# Shaping a minibinder against an Alba-like domain

The surface covered by this binder consisted mainly of a helix and the adjoining strands, where aliphatic side chains and threonines were bordered by charged residues. It belonged to a DNA/RNA-binding protein Alba-like domain-containing protein from Lamiales. All structures and binding outcomes here were computed, and none was measured.

Target sequence: MTMAMASSSPASPIKQTNNNDNIKKNRIQVSNTKKPLFFYVNLAKRYLQQHKEIELSALGMAITTVVTIAEILKNNGFVTEKSIVTSTVGMKDVAKGRVIHKARIEIVLEKSEKFDSLIAATANGKVEKK

Starting binder: MSEKEEQLLEALKRALRRLEKILRKMEKDPDMDEEDEEDLEKEIKEYRKMIKKAMNEDYLKEFLKQEN

Modelled complex:
């Protein structure tokens, strides 16, 4: 019994482990979920308590949420906008064998000088007192 | 209208202006998927409606309750 494995030199599809673990501790990826807007606003404030700056990112319809989060934080004085980048990215839909194009946004926000005092003022106003 | 409600309304208006600029950029991109462009345009249309409602004080108070 001779099973000649055809030599397929693997014209070497790159045998890399494609790890989608792009874990940045200061990155919030907003997806198209049903979470309320202020869930993300509060999450961003929590991240900024641990990081000098954060990155908000989104694709497609979730862009409206990211822009709104950023403008709320800026207008309330918590952050300054360090950068905003918009792009159209091509993505290969492996299941369908075609390329689709999605809008993407990335906004980098930095703590303002007022951030710590504003956070402290919010906590004092919300402390339950009896 | 309270100061907090005025701040929220102004933030929403600024967001709308920025979203409109993003949509115009996408409309110029021949590679943009038409369905995604239409979806974003629909979202911006709903955003305009939200801002018109937000000029009602009671609407903004409901919106701000989500902050907790």
């Amino acid at each position: 019994m001779t099973m000649a494995m055809a030599s397929s030199s693997p014209a070497s599809p790159i045998k890399q482990t494609n790890n989608n673990d792009n874990i940045k501790k200061n990155r919030i990826q907003v997806s198209n979920t049903k979470k309320p807007l202020f869930f993300y606003v509060n999450l961003a404030k929590r991240y900024l308590q641990q990081h000098k700056e954060i990155e908000l990112s989104a694709l497609g319809m979730a862009i409206t949420t990211v822009v709104t989060i950023a403008e709320i934080l800026k207008n309330n004085g918590f952050v300054t906008e360090k950068s905003i980048v918009t792009s159209t990215v091509g993505m290969k839909d492996v299941a369908k064998g075609r390329v689709i194009h999605k809008a993407r946004i990335e906004i980098v926000l930095e703590k303002s000088e007022k951030f710590d005092s504003l956070i402290a003022a919010t906590a004092n106003g919300k402390v339950e007192k009896k | 209208m309270s100061e907090k409600e005025e701040q929220l309304l102004e933030a929403l208006k600024r967001a709308l202006r920025r979203l409109e600029k993003i949509l115009r950029k996408m409309e110029k991109d021949p590679d943009m998927d038409e369905e995604d462009e239409e979806d974003l345009e629909k979202e911006i249309k709903e955003y305009r409606k939200m801002i018109k409602k937000a000029m009602n004080e009671d609407y903004l108070k409901e919106f701000l309750k989500q902050e907790n």

The binder had 68 residues in three helices. Helix 1 ran along target residues Ile63 to Asn75 and reached the strands. The following loop met the target's His101 to Ala103, helix 2 touched its Met61 and Thr68, and helix 3 lay near its Phe38. Each round began from the best design so far, called the parent.

## Round 1: I22L

Binder Ile22, in helix 1, grazed target Ile63, Val67, Thr86 and Ile105. Replacing it with leucine was predicted to weaken binding, and the parent stayed. Leu22 rested against Thr86. Since these side chains are isomers, the position of the branch probably mattered to the fit.

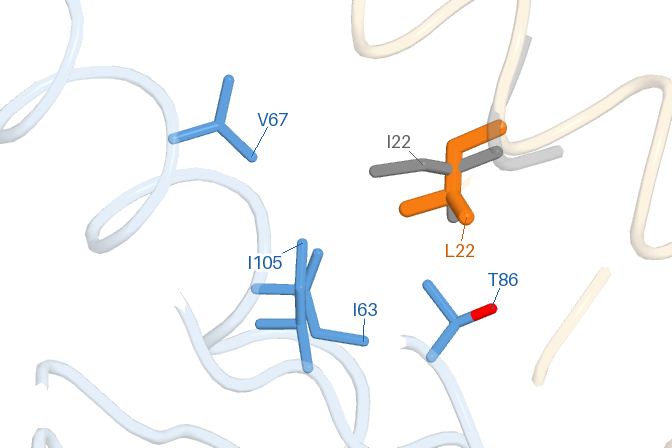
I22L, with the old side chain gray, the new one orange, and target Ile63, Val67, Thr86 and Ile105 blue. Throughout, dashed lines are the polar contacts of just the one model drawn; the text goes by what most predictions agree on, which may be fewer bonds.

## Round 2: M26F

Binder Met26, late in helix 1, lay against target Ala103. With phenylalanine there, predicted binding strengthened, and this design became the parent. Phe26 kept Ala103 and added Thr86 and Ser87, although binder Asp31 eased away from target His101. A broad, rigid ring probably covered the strands better than a flexible chain.

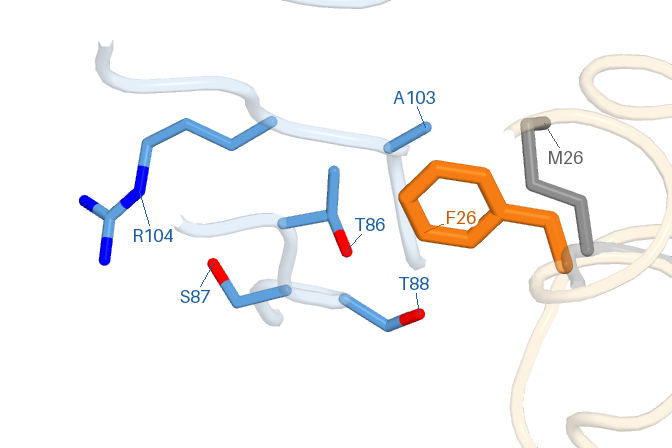
M26F beside target Thr86, Ser87, Thr88, Ala103 and Arg104.

## Round 3: R18Y and L19V

In binder helix 1, Arg18 touched target Val67 and Ile84 and formed salt bridges with Glu71 and Glu81, while Leu19 met target Ile63, Thr64 and Val67. The pair of replacements was predicted to weaken binding greatly and was dropped. Tyr18 kept the nonpolar contacts without the salt bridges, and the shorter Val19 missed Ile63. Lost charge pairing, reduced bulk or both could have been responsible.

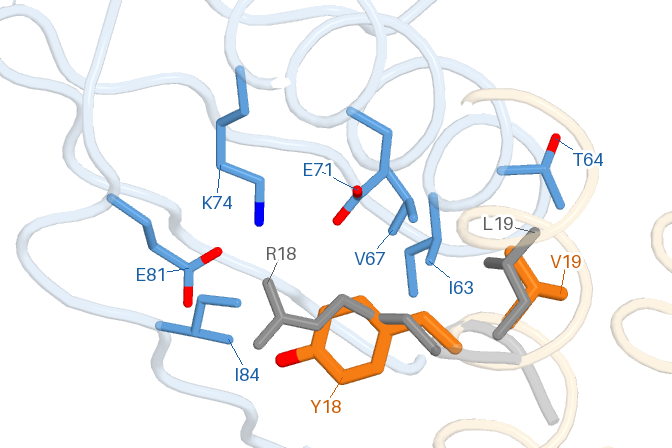
R18Y and L19V among target Ile63, Val67, Glu71, Glu81 and Ile84.

## Round 4: D29E

Asp29, in the binder loop, made a hydrogen bond to target Thr88. Glutamate left predicted binding about the same and was not adopted. Glu29 touched Thr88 without that bond, while binder Asp31 and Asp33 gained contacts with target His101. The loss and gains may have balanced.

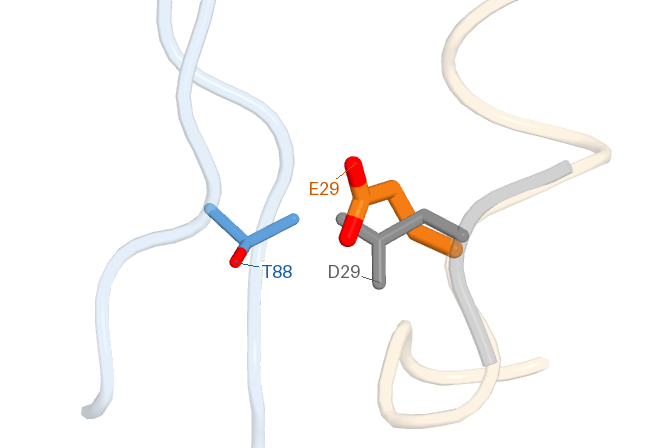
D29E next to target Thr88.

## Round 5: Q7M

Binder Gln7, early in helix 1, bonded through its backbone to target Asn75. Methionine made little difference to predicted binding, so the parent stood. Met7 kept the hydrogen bond, which needs no particular side chain, and added an apparently unimportant contact with target Asn76.

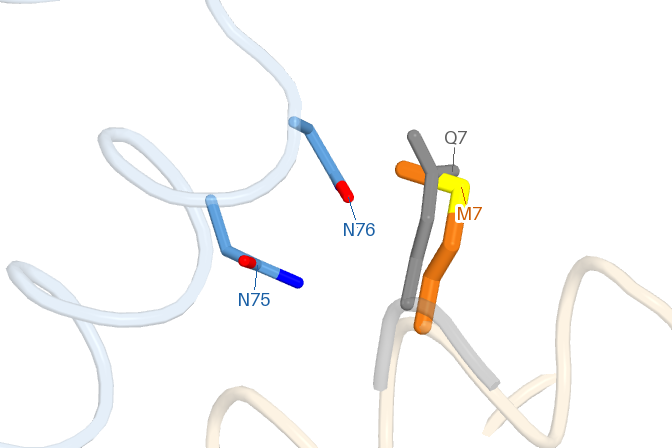
Q7M with target Asn75 and Asn76.

## Round 6: A11H and A15F

In binder helix 1, Ala11 sat against target Glu71, Ile72 and Asn75, and Ala15 against target Val67 and Glu71. Predicted binding weakened sharply with these replacements, and neither was kept. The binder took a different pose in which neither new residue held a steady target contact. One or both rings probably lacked room between the helices.

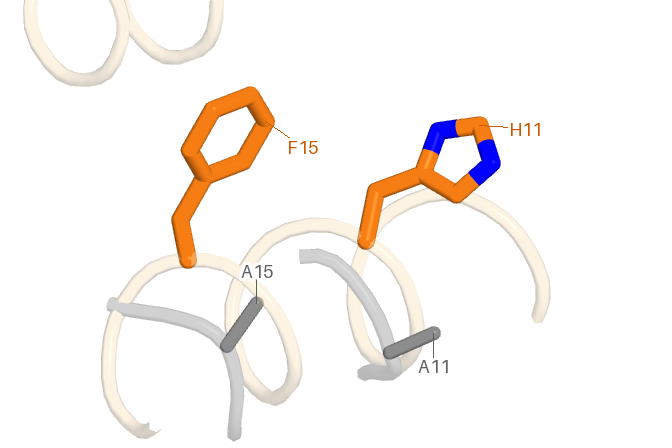
A15F and A11H, with the old binder laid onto the new pose and no target residue near enough to draw.

## Round 7: A15I

Binder Ala15, facing target Val67 and Glu71, was changed alone to isoleucine. This was predicted to weaken binding greatly, and alanine stayed. Ile15 touched Thr68 and Glu71, but binder Leu8 and Ala11 lost target Ile72, and Gln7 lost its bond to Asn75. The added bulk seems to have levered the start of helix 1 away.

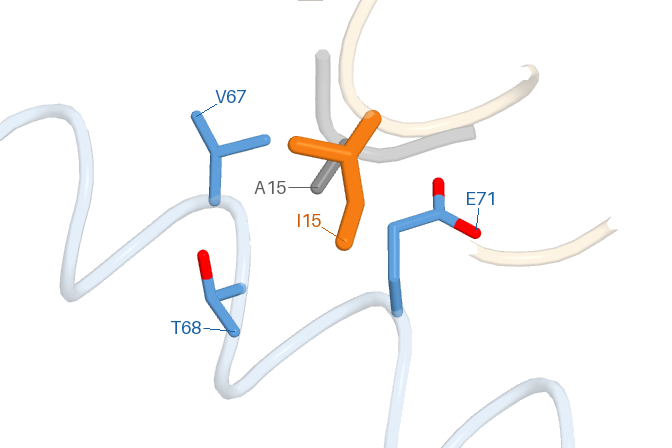
A15I facing target Val67, Thr68 and Glu71.

## Round 8: F63K

Binder Phe63, in helix 3, only brushed target Phe38 in the parent. Predicted binding was essentially unchanged with lysine, which was not carried forward. Lys63 made equally faint contact, suggesting that this position contributed little to the interface.

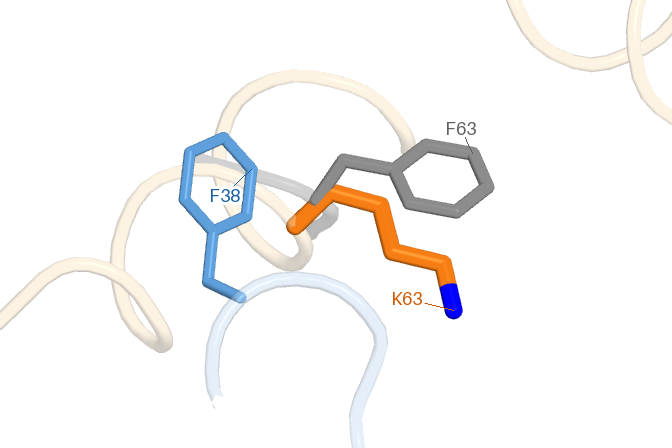
F63K near target Phe38.

## Round 9: E43H and Q66H

Binder Glu43, in helix 2, touched target Thr64. Binder Gln66, in helix 3, met target Pro36 and Phe38 and hydrogen-bonded to the Leu37 backbone. Together the histidines were predicted to weaken binding, and both were discarded. His43 contacted Met61 instead of Thr64, and His66 retained only Pro36. Either change could explain the decline.

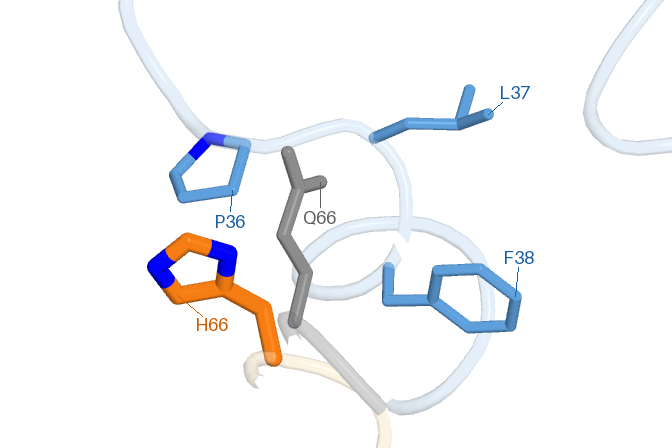
Q66H with target Pro36, Leu37 and Phe38.

## Round 10: D29E and D39E

Asp29 in the binder loop bonded to target Thr88, and Asp39 in helix 2 leaned on target Met61. Lengthening both left predicted binding much as it was, and the parent remained. Each glutamate kept its partner, though the Thr88 hydrogen bond disappeared. Binder Asp33 gained a backbone bond with target His101 and a salt bridge with Lys96. Such polar gains may yield little because water competes for the same groups.

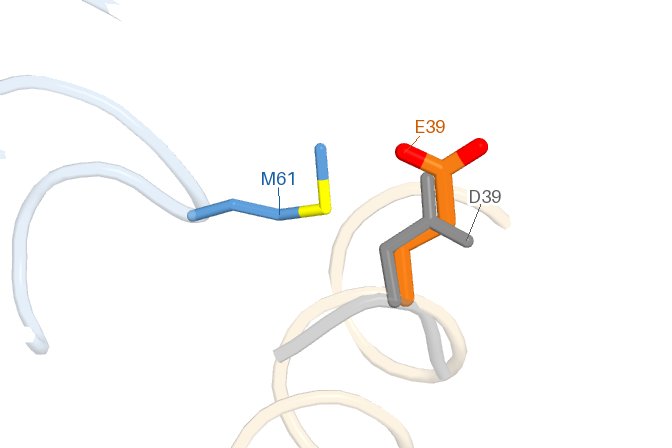
D39E beside target Met61.

## Round 11: A15E and E43H

Binder Ala15 faced target Val67 and Glu71, and binder Glu43 met target Thr64. Replacing both weakened predicted binding severely, and the variant was set aside. The binder could not be placed reliably, so its new contacts were unknown. A larger, negative side chain beside Glu71 plausibly brought crowding and repulsion, although His43 may have contributed.

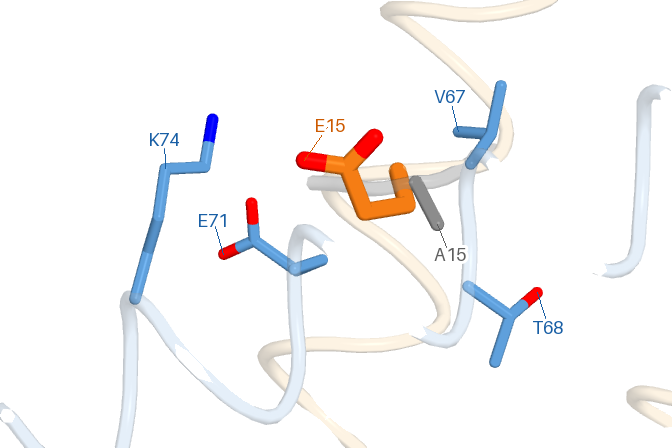
A15E with target Val67, Thr68, Glu71 and Lys74.

## Round 12: D31Y

Asp31, in the binder loop, skimmed target Thr88 and His101. Tyrosine had no appreciable effect on predicted binding and was not retained. The ring merely skimmed the same residues, so its extra surface apparently went unused.

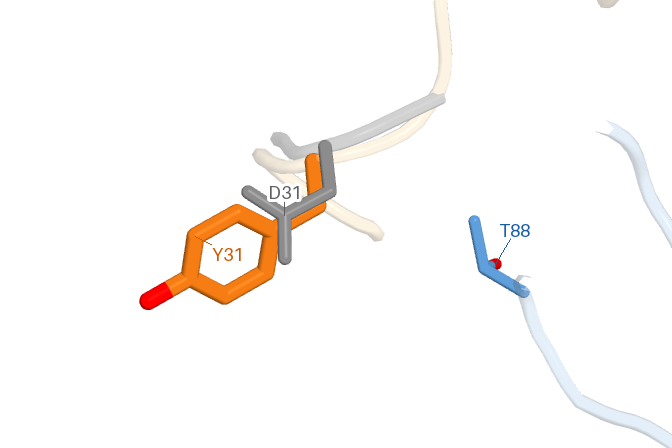
D31Y near target Thr88.

## Round 13: A11H and Q66W

Binder Ala11 touched target Glu71, Ile72 and Asn75, while binder Gln66 engaged target Pro36, Leu37 and Phe38. Predicted binding held about level, leaving the parent in place. His11 gave up Glu71 and hydrogen-bonded to Asn76, and Trp66 kept Pro36 and Phe38 without the Leu37 bond. Other helix 1 contacts also slipped. Histidine was thus tolerated at position 11 in this pairing, making Phe15 the likelier cause of the result in round 6.

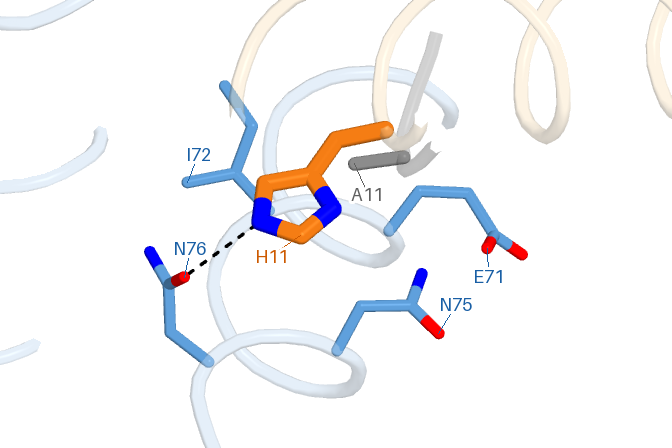
A11H among target Glu71, Ile72, Asn75 and Asn76.

## Round 14: Q7M and L19N

In binder helix 1, the Gln7 backbone bonded to target Asn75, and Leu19 covered target Ile63, Thr64 and Val67. The combination was predicted to weaken binding and was rejected. Met7 behaved as before, whereas Asn19 missed Ile63. Binder Arg18 also lost target Ile84, and binder Asp36 its salt bridge to Lys102. Because Q7M alone was neutral, the likely cause was a polar amide on a largely nonpolar patch.

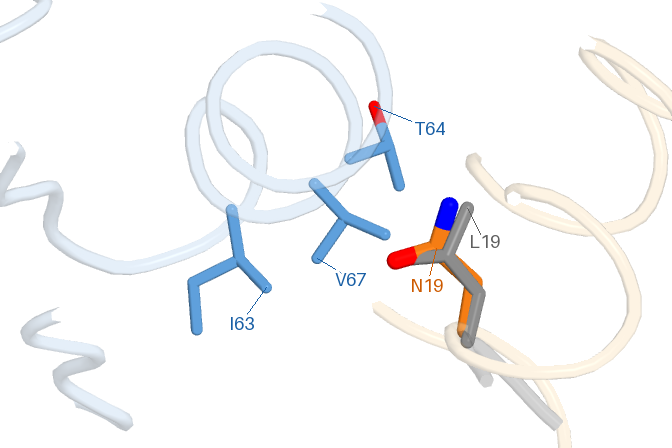
L19N facing target Ile63, Thr64 and Val67.

## Round 15: L8V and I44A

Binder Leu8, in helix 1, rested on target Ile72, and binder Ile44, in helix 2, lightly touched target Thr64. Shortening both produced a large predicted weakening of binding, so neither replacement survived. The pose changed, leaving Val8 without a stable target partner and Ala44 just within reach of Val67. Losing Ile72 may have mattered, or Ile44 may have supported the binder's own fold.

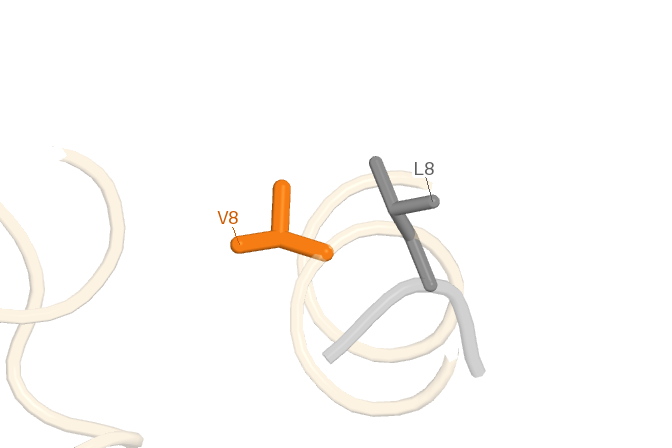
L8V, with the old binder superimposed on the new pose and no target residue close enough to show.

## Round 16: M32V and E43S

Met32, in the binder loop, lay against target Lys102 and Ala103, and Glu43 in helix 2 touched target Thr64. These replacements were predicted to strengthen binding, and both were kept. Val32 met Thr88 instead, and Ser43 added a hydrogen bond to Thr64. Binder Asp31 and Asp33 engaged target His101, and binder Asp36 reached Gly60. In exchange, binder Ala15 lost Val67, Arg18 its Glu71 salt bridge, and Leu19 its Ile63 contact. Smaller side chains may have let the loop and helix 2 settle closer, but neither replacement was tested alone.

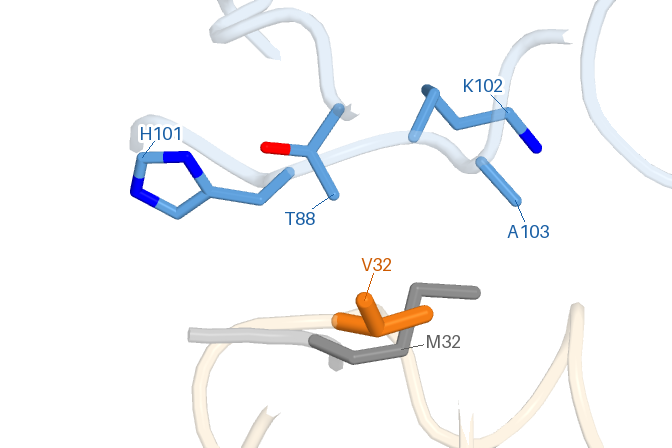
M32V with target Thr88, His101, Lys102 and Ala103.

## The design with M26F, M32V and E43S

The round 16 design was the best overall. It was predicted to bind far more strongly than the start, and its interface was modelled with confidence.

Final binder: MSEKEEQLLEALKRALRRLEKILRKFEKDPDVDEEDEEDLEKSIKEYRKMIKKAMNEDYLKEFLKQEN

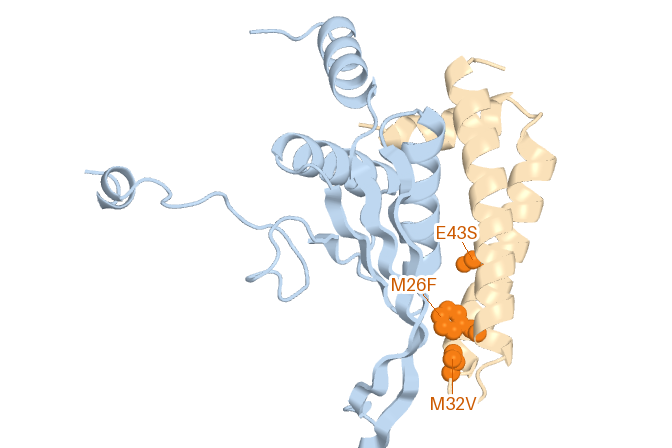
The final complex, with the target pale blue, the binder pale orange, and the M26F, M32V and E43S side chains as orange spheres.

## What this target wanted from a binder

The predictions favored a helix 1 lying close against the target helix. Binder position 15 appeared to need a small side chain, since every variant that enlarged Ala15 fared far worse. Leucine at 19 suited target Thr64 and Val67, and isoleucine was preferred to leucine at 22. Leu8 against target Ile72 and Arg18 near target Ile84 and Glu81 also seemed worth keeping, although each was changed only in a pair.

Over the target strands, the predictions favored phenylalanine at binder position 26, spanning Thr86, Ser87 and Ala103. They also favored a compact valine at 32 together with a serine at 43 that could hydrogen-bond to target Thr64. The replacements tried at binder positions 7, 29, 31, 39 and 63 offered no gain. The changes to avoid, by these predictions, were bulk at 15, a smaller or polar residue at 19 and, less certainly, removing the charge at 18 or trimming the nonpolar side chains at 8 and 44.